User: The target is a DUF968 domain-containing protein from Enterobacteriaceae: KTVVSIAVDPESPESFMRRPKRCRWVNEKYTRWVKTQPCACCGKPADDPHHLIGHGQGGMGTKSHDIFTLPLCREHHNELHADPLAFEKKYGSQIELIFRFLDHAFATGVLG
The starting nanobody is: EVQLVESGGGLVQAGGSLRLSCVASGITIRNVPMAWYRQPPGNERDWVATIGIGTTDYADSVKGRFTVSRDNAKNTLYLQMNSLEPEDTATYYCWDTGYLIWGQGTLVTVSS

Modelled complex:
Amino acid sequence: KTVVSIAVDPESPESFMRRPKRCRWVNEKYTRWVKTQPCACCGKPADDPHHLIGHGQGGMGTKSHDIFTLPLCREHHNELHADPLAFEKKYGSQIELIFRFLDHAFATGVLG
Amino acid sequence: EVQLVESGGGLVQAGGSLRLSCVASGITIRNVPMAWYRQPPGNERDWVATIGIGTTDYADSVKGRFTVSRDNAKNTLYLQMNSLEPEDTATYYCWDTGYLIWGQGTLVTVSS
Repeated sequence: KTVVSIAVDPESPESFMRRPKRCRWVNEKYTRWVKTQPCACCGKPADDPHHLIGHGQGGMGTKSHDIFTLPLCREHHNELHADPLAFEKKYGSQIELIFRFLDHAFATGVLG
Repeated sequence: EVQLVESGGGLVQAGGSLRLSCVASGITIRNVPMAWYRQPPGNERDWVATIGIGTTDYADSVKGRFTVSRDNAKNTLYLQMNSLEPEDTATYYCWDTGYLIWGQGTLVTVSS
């Protein structure tokens, strides 16, 4: 059973900046586990984990934190990237889906 | 409290049939994608079947033998398993895409 701990580093260089650069939380153990979970849209096997796009997250050439990922099958992953606004109208916002998925991850003891 | 409870598992001879049930409480499954997965002894959890809005899909290994359905009035997901083979031996779990939760599982053992 996978267990992932969240690191705390109050001494990171970004903690001293007036406009800090965003440090990206990376955890391959967590994203590997995310890949094993059913697609959040349909329940079929997931493909590579989807990182949150938009909503103040990510940017040119960067990914959001690994904690902000969802299991999506290839079809729904492609659908989301093709038209995020349409996807969110159809399936719910990425934020809501990730919140529910994180609740699942804590409830099962994967995060702790 | 939101939960899924599977039942209907047991010991059955090869060639036999079983019907699994997954009763949802605290949520409604109407128009929610649901899935069955199974975990053979000593192996990872594998997808079996998905039921969406007016759609069903199956893993190749069970196509033609298993049928997924739901009864909205009883808030229950079913898996009808026919022509069972020893390779179908596993703990069967239902998955709710709306809340991203698993049931507790029901064991199916198929003897030769």
How does it sit?

Reply: Numbering runs sequentially along each chain. The nanobody's Pro33, Ala35, Tyr37, Trp47, Thr50, Thr97 and Trp102 cover a target loop from Pro38 to Pro45, and its Asp57 forms a salt bridge with that loop's Lys44. CDR3 also reaches the target's helical Arg100, Phe101 and His104. All structures and binding changes here are predictions, not measurements.

User: The first step is L100A. The binder's Leu100 lies against the target's Arg100, Phe101 and His104. What happens?

Reply: The ranking is about level, so the baseline, the best design so far, stays. Alanine keeps only His104, including a backbone hydrogen bond, suggesting that leucine's extra reach adds little here.

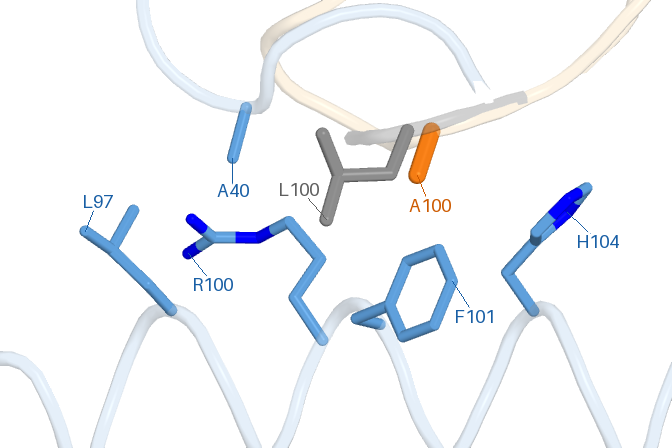
L100A near target Arg100, Phe101 and His104, with the old side chain gray, the new one orange and target residues blue. Dashes in these pictures mark polar contacts in a single prediction; the discussion ignores those that don't recur across predictions.

User: What about T50P, where the CDR2 threonine rests against target Lys44?

Reply: It ranks far worse, and no reliable binding mode emerges. Proline lacks a backbone NH and may distort the strand supporting this surface.

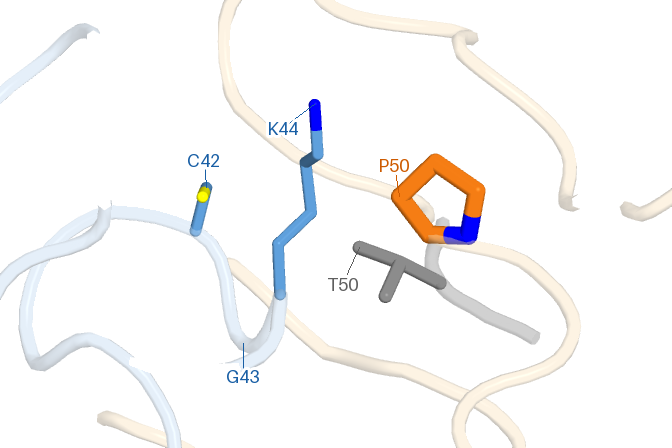
T50P beside target Cys42, Gly43 and Lys44.

User: And T50D, D57K and T97S together? Thr50 and Asp57 meet target Lys44, while Thr97 touches Ala40 and Cys41.

Reply: The combination is computed to be strongly unfavorable, with no dependable placement. Lys57 could repel the target's lysine, but the swaps cannot be judged separately.

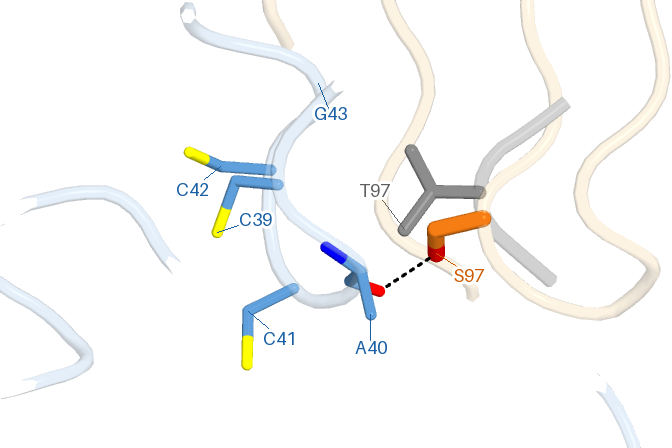
T97S beside target Cys39 through Gly43.

User: In CDR3, Gly98 hydrogen-bonds through its backbone to target Arg100. How does G98S fare?

Reply: It ranks better and becomes the baseline. Serine keeps that bond, Thr97 gains target Cys42, and Trp102 hydrogen-bonds to target Gln37, although Trp95's contact and Leu100's bond with His104 go. Being less flexible than glycine, serine may settle CDR3 differently.

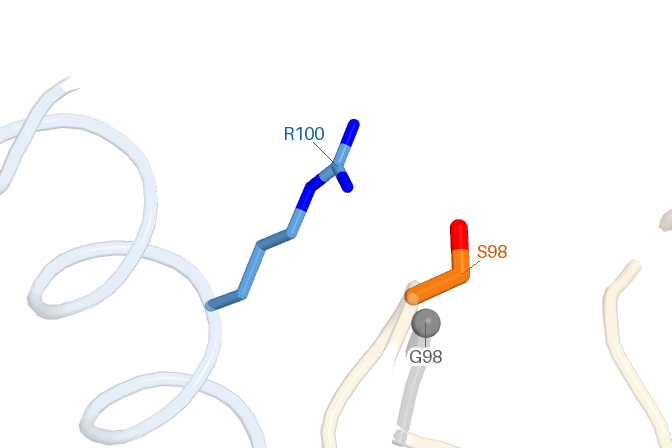
G98S beside target Arg100.

User: Ile53 in CDR2 makes no consistent target contact. What does I53V do?

Reply: The ranking hardly moves, and the swap is dropped. Valine also stays clear of the target, probably explaining the indifference.

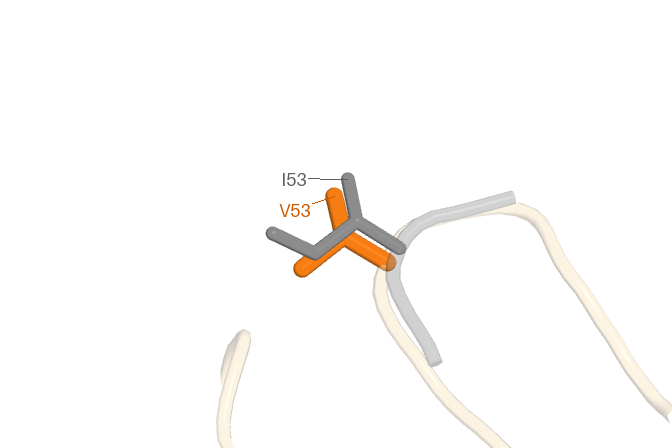
I53V, with no target residue close enough to show.

User: Next come T50S and L100M. Thr50 now just grazes target Cys42 through Lys44, and Leu100 touches Ala40, Arg100 and Phe101.

Reply: This pair is predicted to bind more tightly, and both swaps carry forward. Ser50 hydrogen-bonds to the Cys42 backbone. Met100 adds Leu97 and His104, restoring the backbone bond to the latter. Trp95 regains His104 too, while Thr97 loses Ala40 and Cys41, and Ser98 its bond. Flexible methionine may fit the helix face better, but either swap could be responsible.

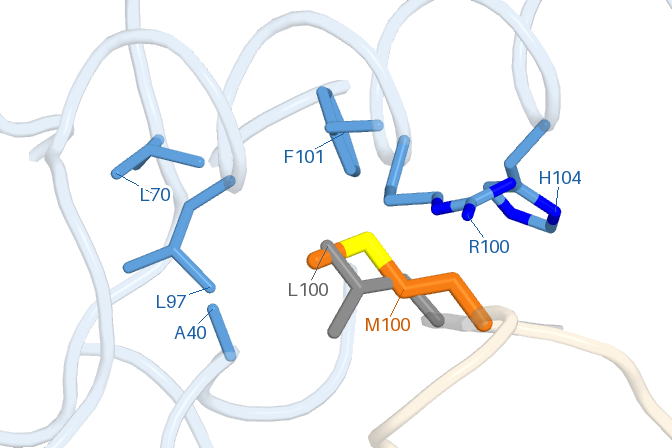
L100M among target Ala40, Leu97, Arg100, Phe101 and His104.

User: What of D57S with W95K? Asp57 pairs with target Lys44, and Trp95 lies against Pro38 and His104.

Reply: By the score this is far inferior, and the complex has no trustworthy arrangement. Losing the charge pair, trading a broad aromatic ring for a charged chain, or both could account for it.

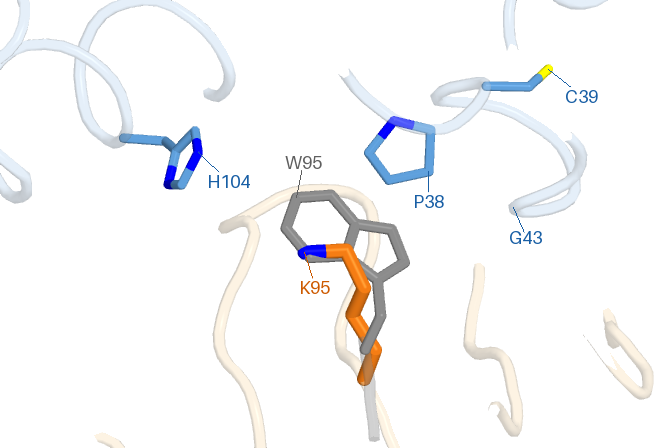
W95K near target Pro38 and His104.

User: Ser98 now only brushes target Arg100. How about S98K?

Reply: It comes out about even, so serine stays. Lysine likewise only skims Arg100, and Thr97 regains Ala40. The side chain at 98 seems to engage the target very little.

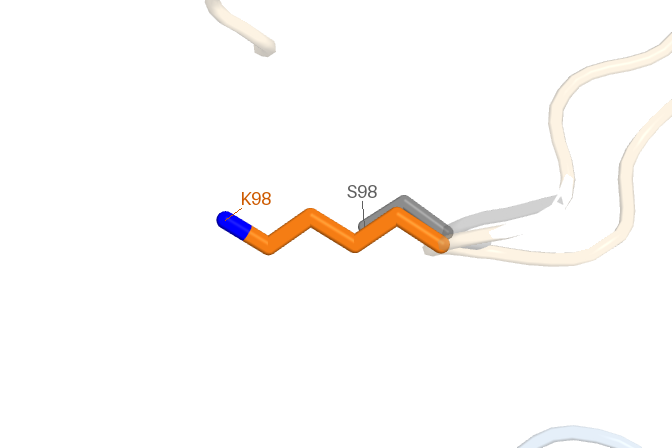
S98K, with no target residue near enough to draw.

User: And I53V on this baseline, where Ile53 still has no regular partner?

Reply: Again the ranking is essentially unchanged, and isoleucine remains. Valine finds no partner either. The binder's Tyr99 loses its contact with target Arg100, apparently at little cost.

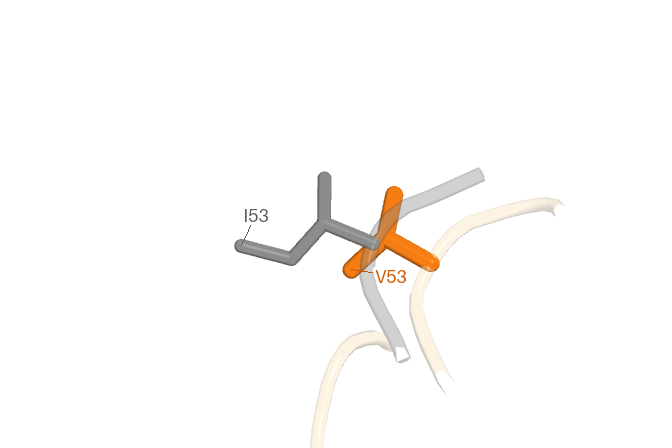
I53V, shown without any nearby target residue.

User: Now S50T, I53V and Y99R. Ser50 bonds to the target's Cys42 backbone, Ile53 is off the interface, and Tyr99 touches target Arg100.

Reply: The change is computed to be favorable, and all three enter the baseline. Thr50 rests against Gly43 and Lys44, while Val53 and Arg99 make no lasting contact. Ala35 loses its Gly43 contact, but Thr97 gains Ala40, Cys41 and a hydrogen bond to the Gly43 backbone. That closer fit on the loop may explain the gain. I53V alone was neutral, which points toward the other swaps without separating them.

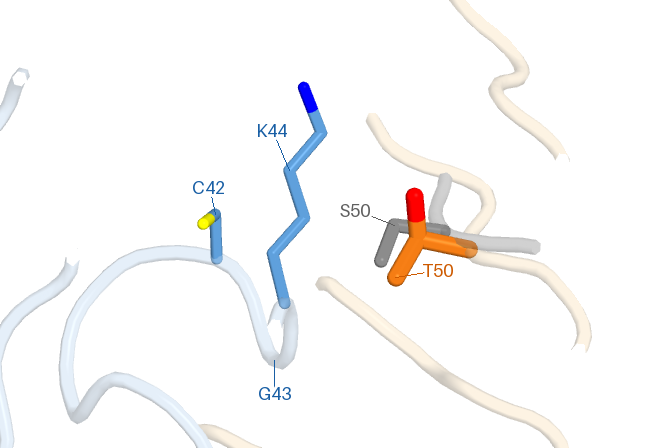
S50T beside target Cys42, Gly43 and Lys44.

User: Val53 remains out of contact. What does a charge do there, with V53D?

Reply: There is no real difference in rank, and valine is kept. Aspartate does not engage the target either, so this position appears tolerant.

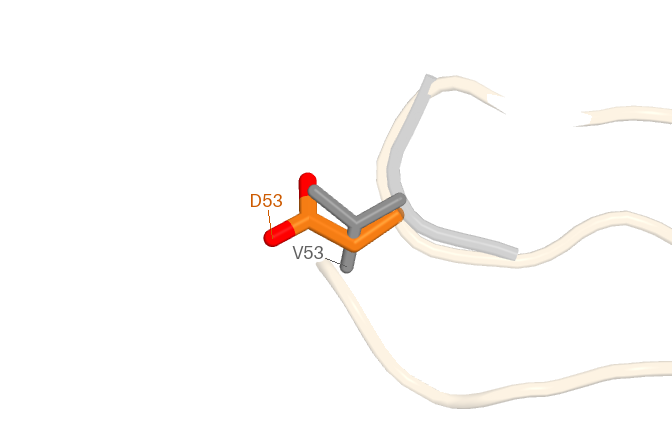
V53D, with no target residue within drawing range.

User: How about P33G with T50S? Pro33 in CDR1 sits against target Cys42, and Thr50 against Gly43 and Lys44.

Reply: Together they are predicted to bind more weakly. Gly33 only grazes Cys41. Ser50 bonds to the Cys42 backbone, but Thr97 loses Ala40 and Gly43, hydrogen bond included, though Ala35 gains Gly43 and Met100 gains Leu97. Since Ser50 appeared in an earlier improvement, losing proline's rigid ring is a plausible cause, but an unproven one.

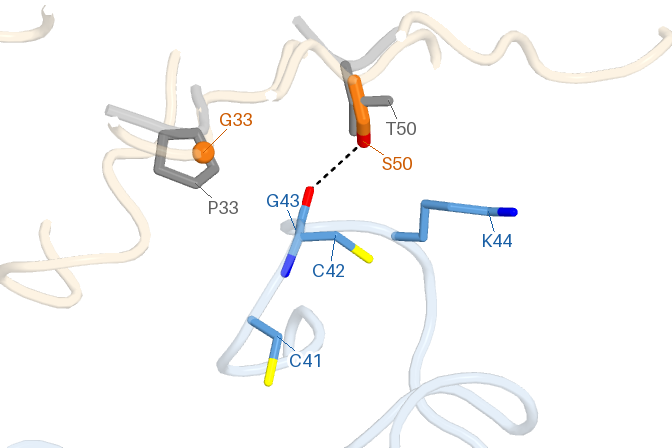
T50S and P33G beside target Cys41 through Lys44.

User: Take P33F, A35G and D57G. Pro33 touches target Cys42, Ala35 lightly brushes Gly43, and Asp57 pairs with Lys44.

Reply: This variant ranks much worse and cannot be placed with confidence. Phenylalanine may crowd the target loop, the glycines may loosen the binder, and the acid facing Lys44 is gone. Their shares are unknown.

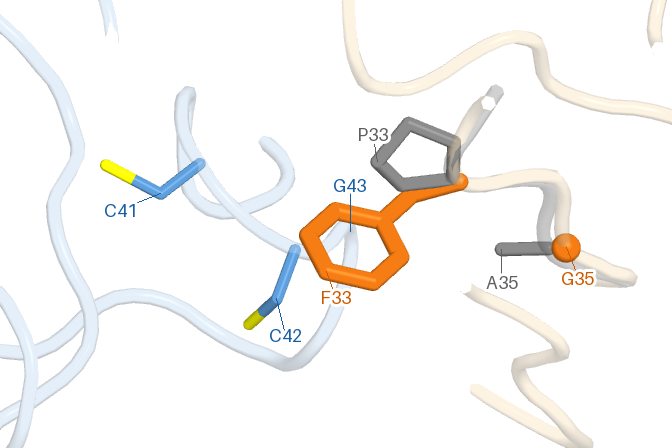
P33F and A35G near target Cys41 through Gly43, with the variant laid onto the earlier design's pose.

User: What about D57Y, S98Q and M100V? Asp57 holds target Lys44, Ser98's backbone bonds to Arg100, and Met100 spans Ala40, Arg100, Phe101 and His104.

Reply: The result is far inferior by the score, with no credible docking. Earlier baselines tolerated lysine at 98 and alanine at 100, so suspicion falls on the missing acid, though it is not isolated.

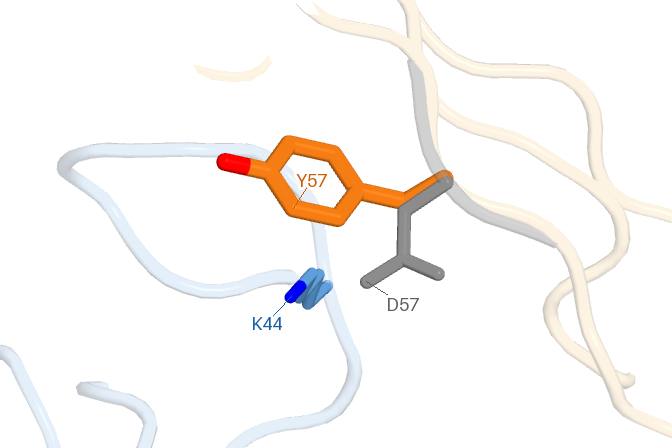
D57Y near target Lys44, with the variant overlaid on the earlier design's pose.

User: And P33L with D57P, replacing the residues that meet target Cys42 and Lys44?

Reply: That ranks worse. Leu33 still touches Cys42, and Pro57 touches Lys44 but cannot form a salt bridge. Thr50 loses Gly43 and Lys44, and Thr97 loses Ala40. The binder can evidently dock without the acid, but seems to fit the loop less closely with these swaps.

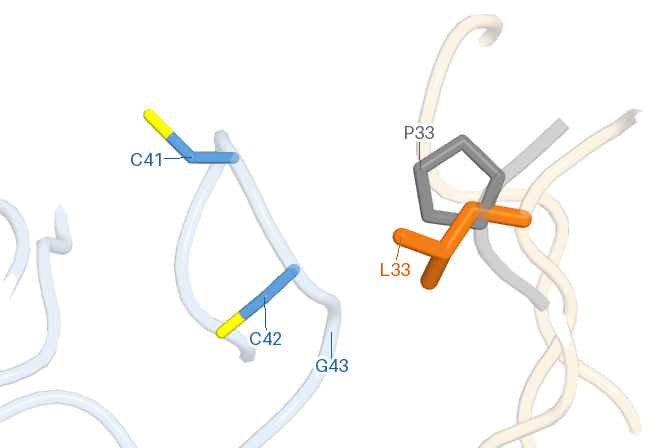
P33L beside target Cys41, Cys42 and Gly43.

User: Consider D57N, T97D and M100L. Asp57 pairs with target Lys44, Thr97 lines Ala40 through Gly43 and bonds to the Gly43 backbone, and Met100 touches Ala40 and the helix.

Reply: The set is computed to be highly unfavorable, and no reliable complex results. Leucine at 100 worked in the starting pose, so the likelier causes are neutralizing 57 or pressing a charge at 97 against an uncharged stretch of loop.

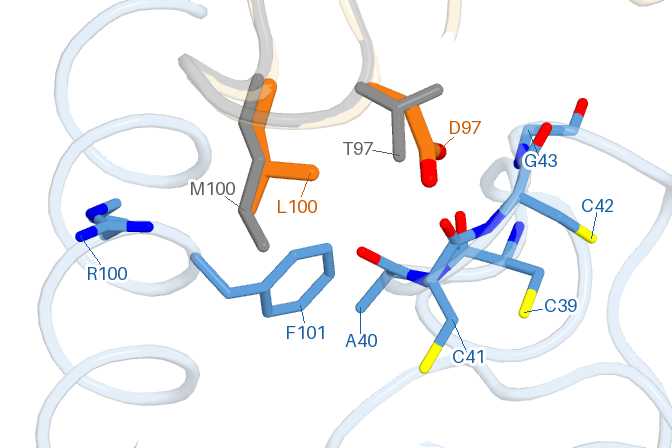
M100L and T97D near target Cys39 through Gly43, Arg100 and Phe101, with the variant superimposed on the earlier design's pose.

User: What does D57E do, given Asp57's salt bridge to target Lys44?

Reply: It ranks about the same, so aspartate stays. Glutamate preserves the bridge and also lies against the lysine, suggesting that charge matters more here than length.

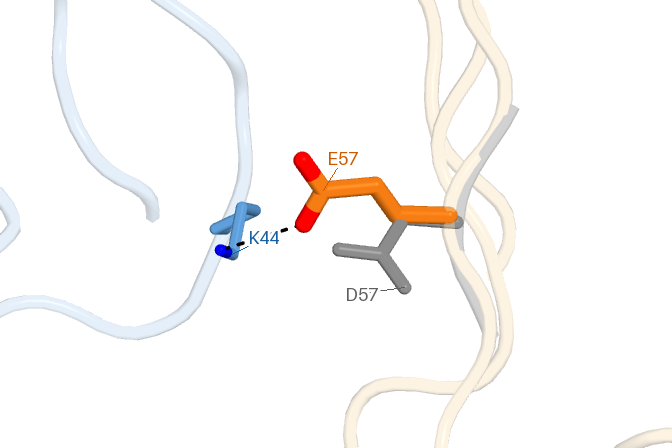
D57E beside target Lys44.

User: Which design is best overall?

Reply: The one carrying I53V, G98S, Y99R and L100M, which ranks far better than the start and has a confidently predicted interface: EVQLVESGGGLVQAGGSLRLSCVASGITIRNVPMAWYRQPPGNERDWVATIGVGTTDYADSVKGRFTVSRDNAKNTLYLQMNSLEPEDTATYYCWDTSRMIWGQGTLVTVSS

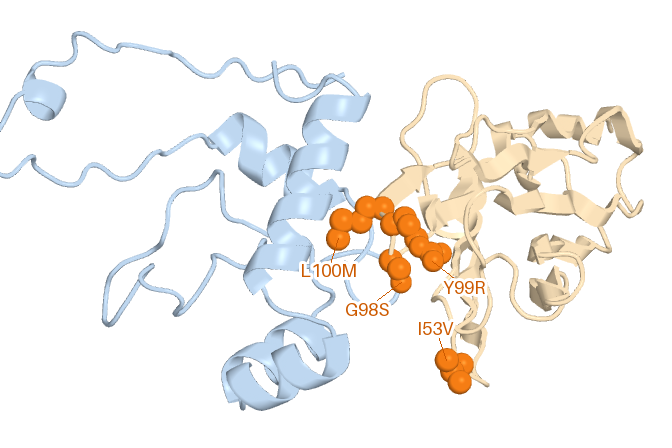
The final complex, with the target pale blue, the binder pale orange and side chains that differ from the start as orange spheres.

User: What does this target want from a binder?

Reply: The predictions favor a close fit around its Pro38 to Pro45 loop. On the binder, that means compact Pro33 against Cys42, a small hydroxyl-bearing residue at 50, and Thr97 along Ala40 through Gly43. Aromatic Tyr37, Trp95 and Trp102 surround Pro38, and Trp47 covers Lys44 and Pro45, although of these only Trp95 was varied, and never alone.

They also favor an acid at 57, aspartate or glutamate, facing Lys44. Every variant lacking one ranks worse, though each carries other swaps. Toward the target's helix, serine at 98 is preferred over glycine, and methionine at 100 fits without being proven essential. Position 53 tolerates the changes tried.

The clearest thing to avoid is proline at 50. With less certainty, the predictions also disfavor removing the acid at 57, replacing Pro33, or putting charges at 95 or 97.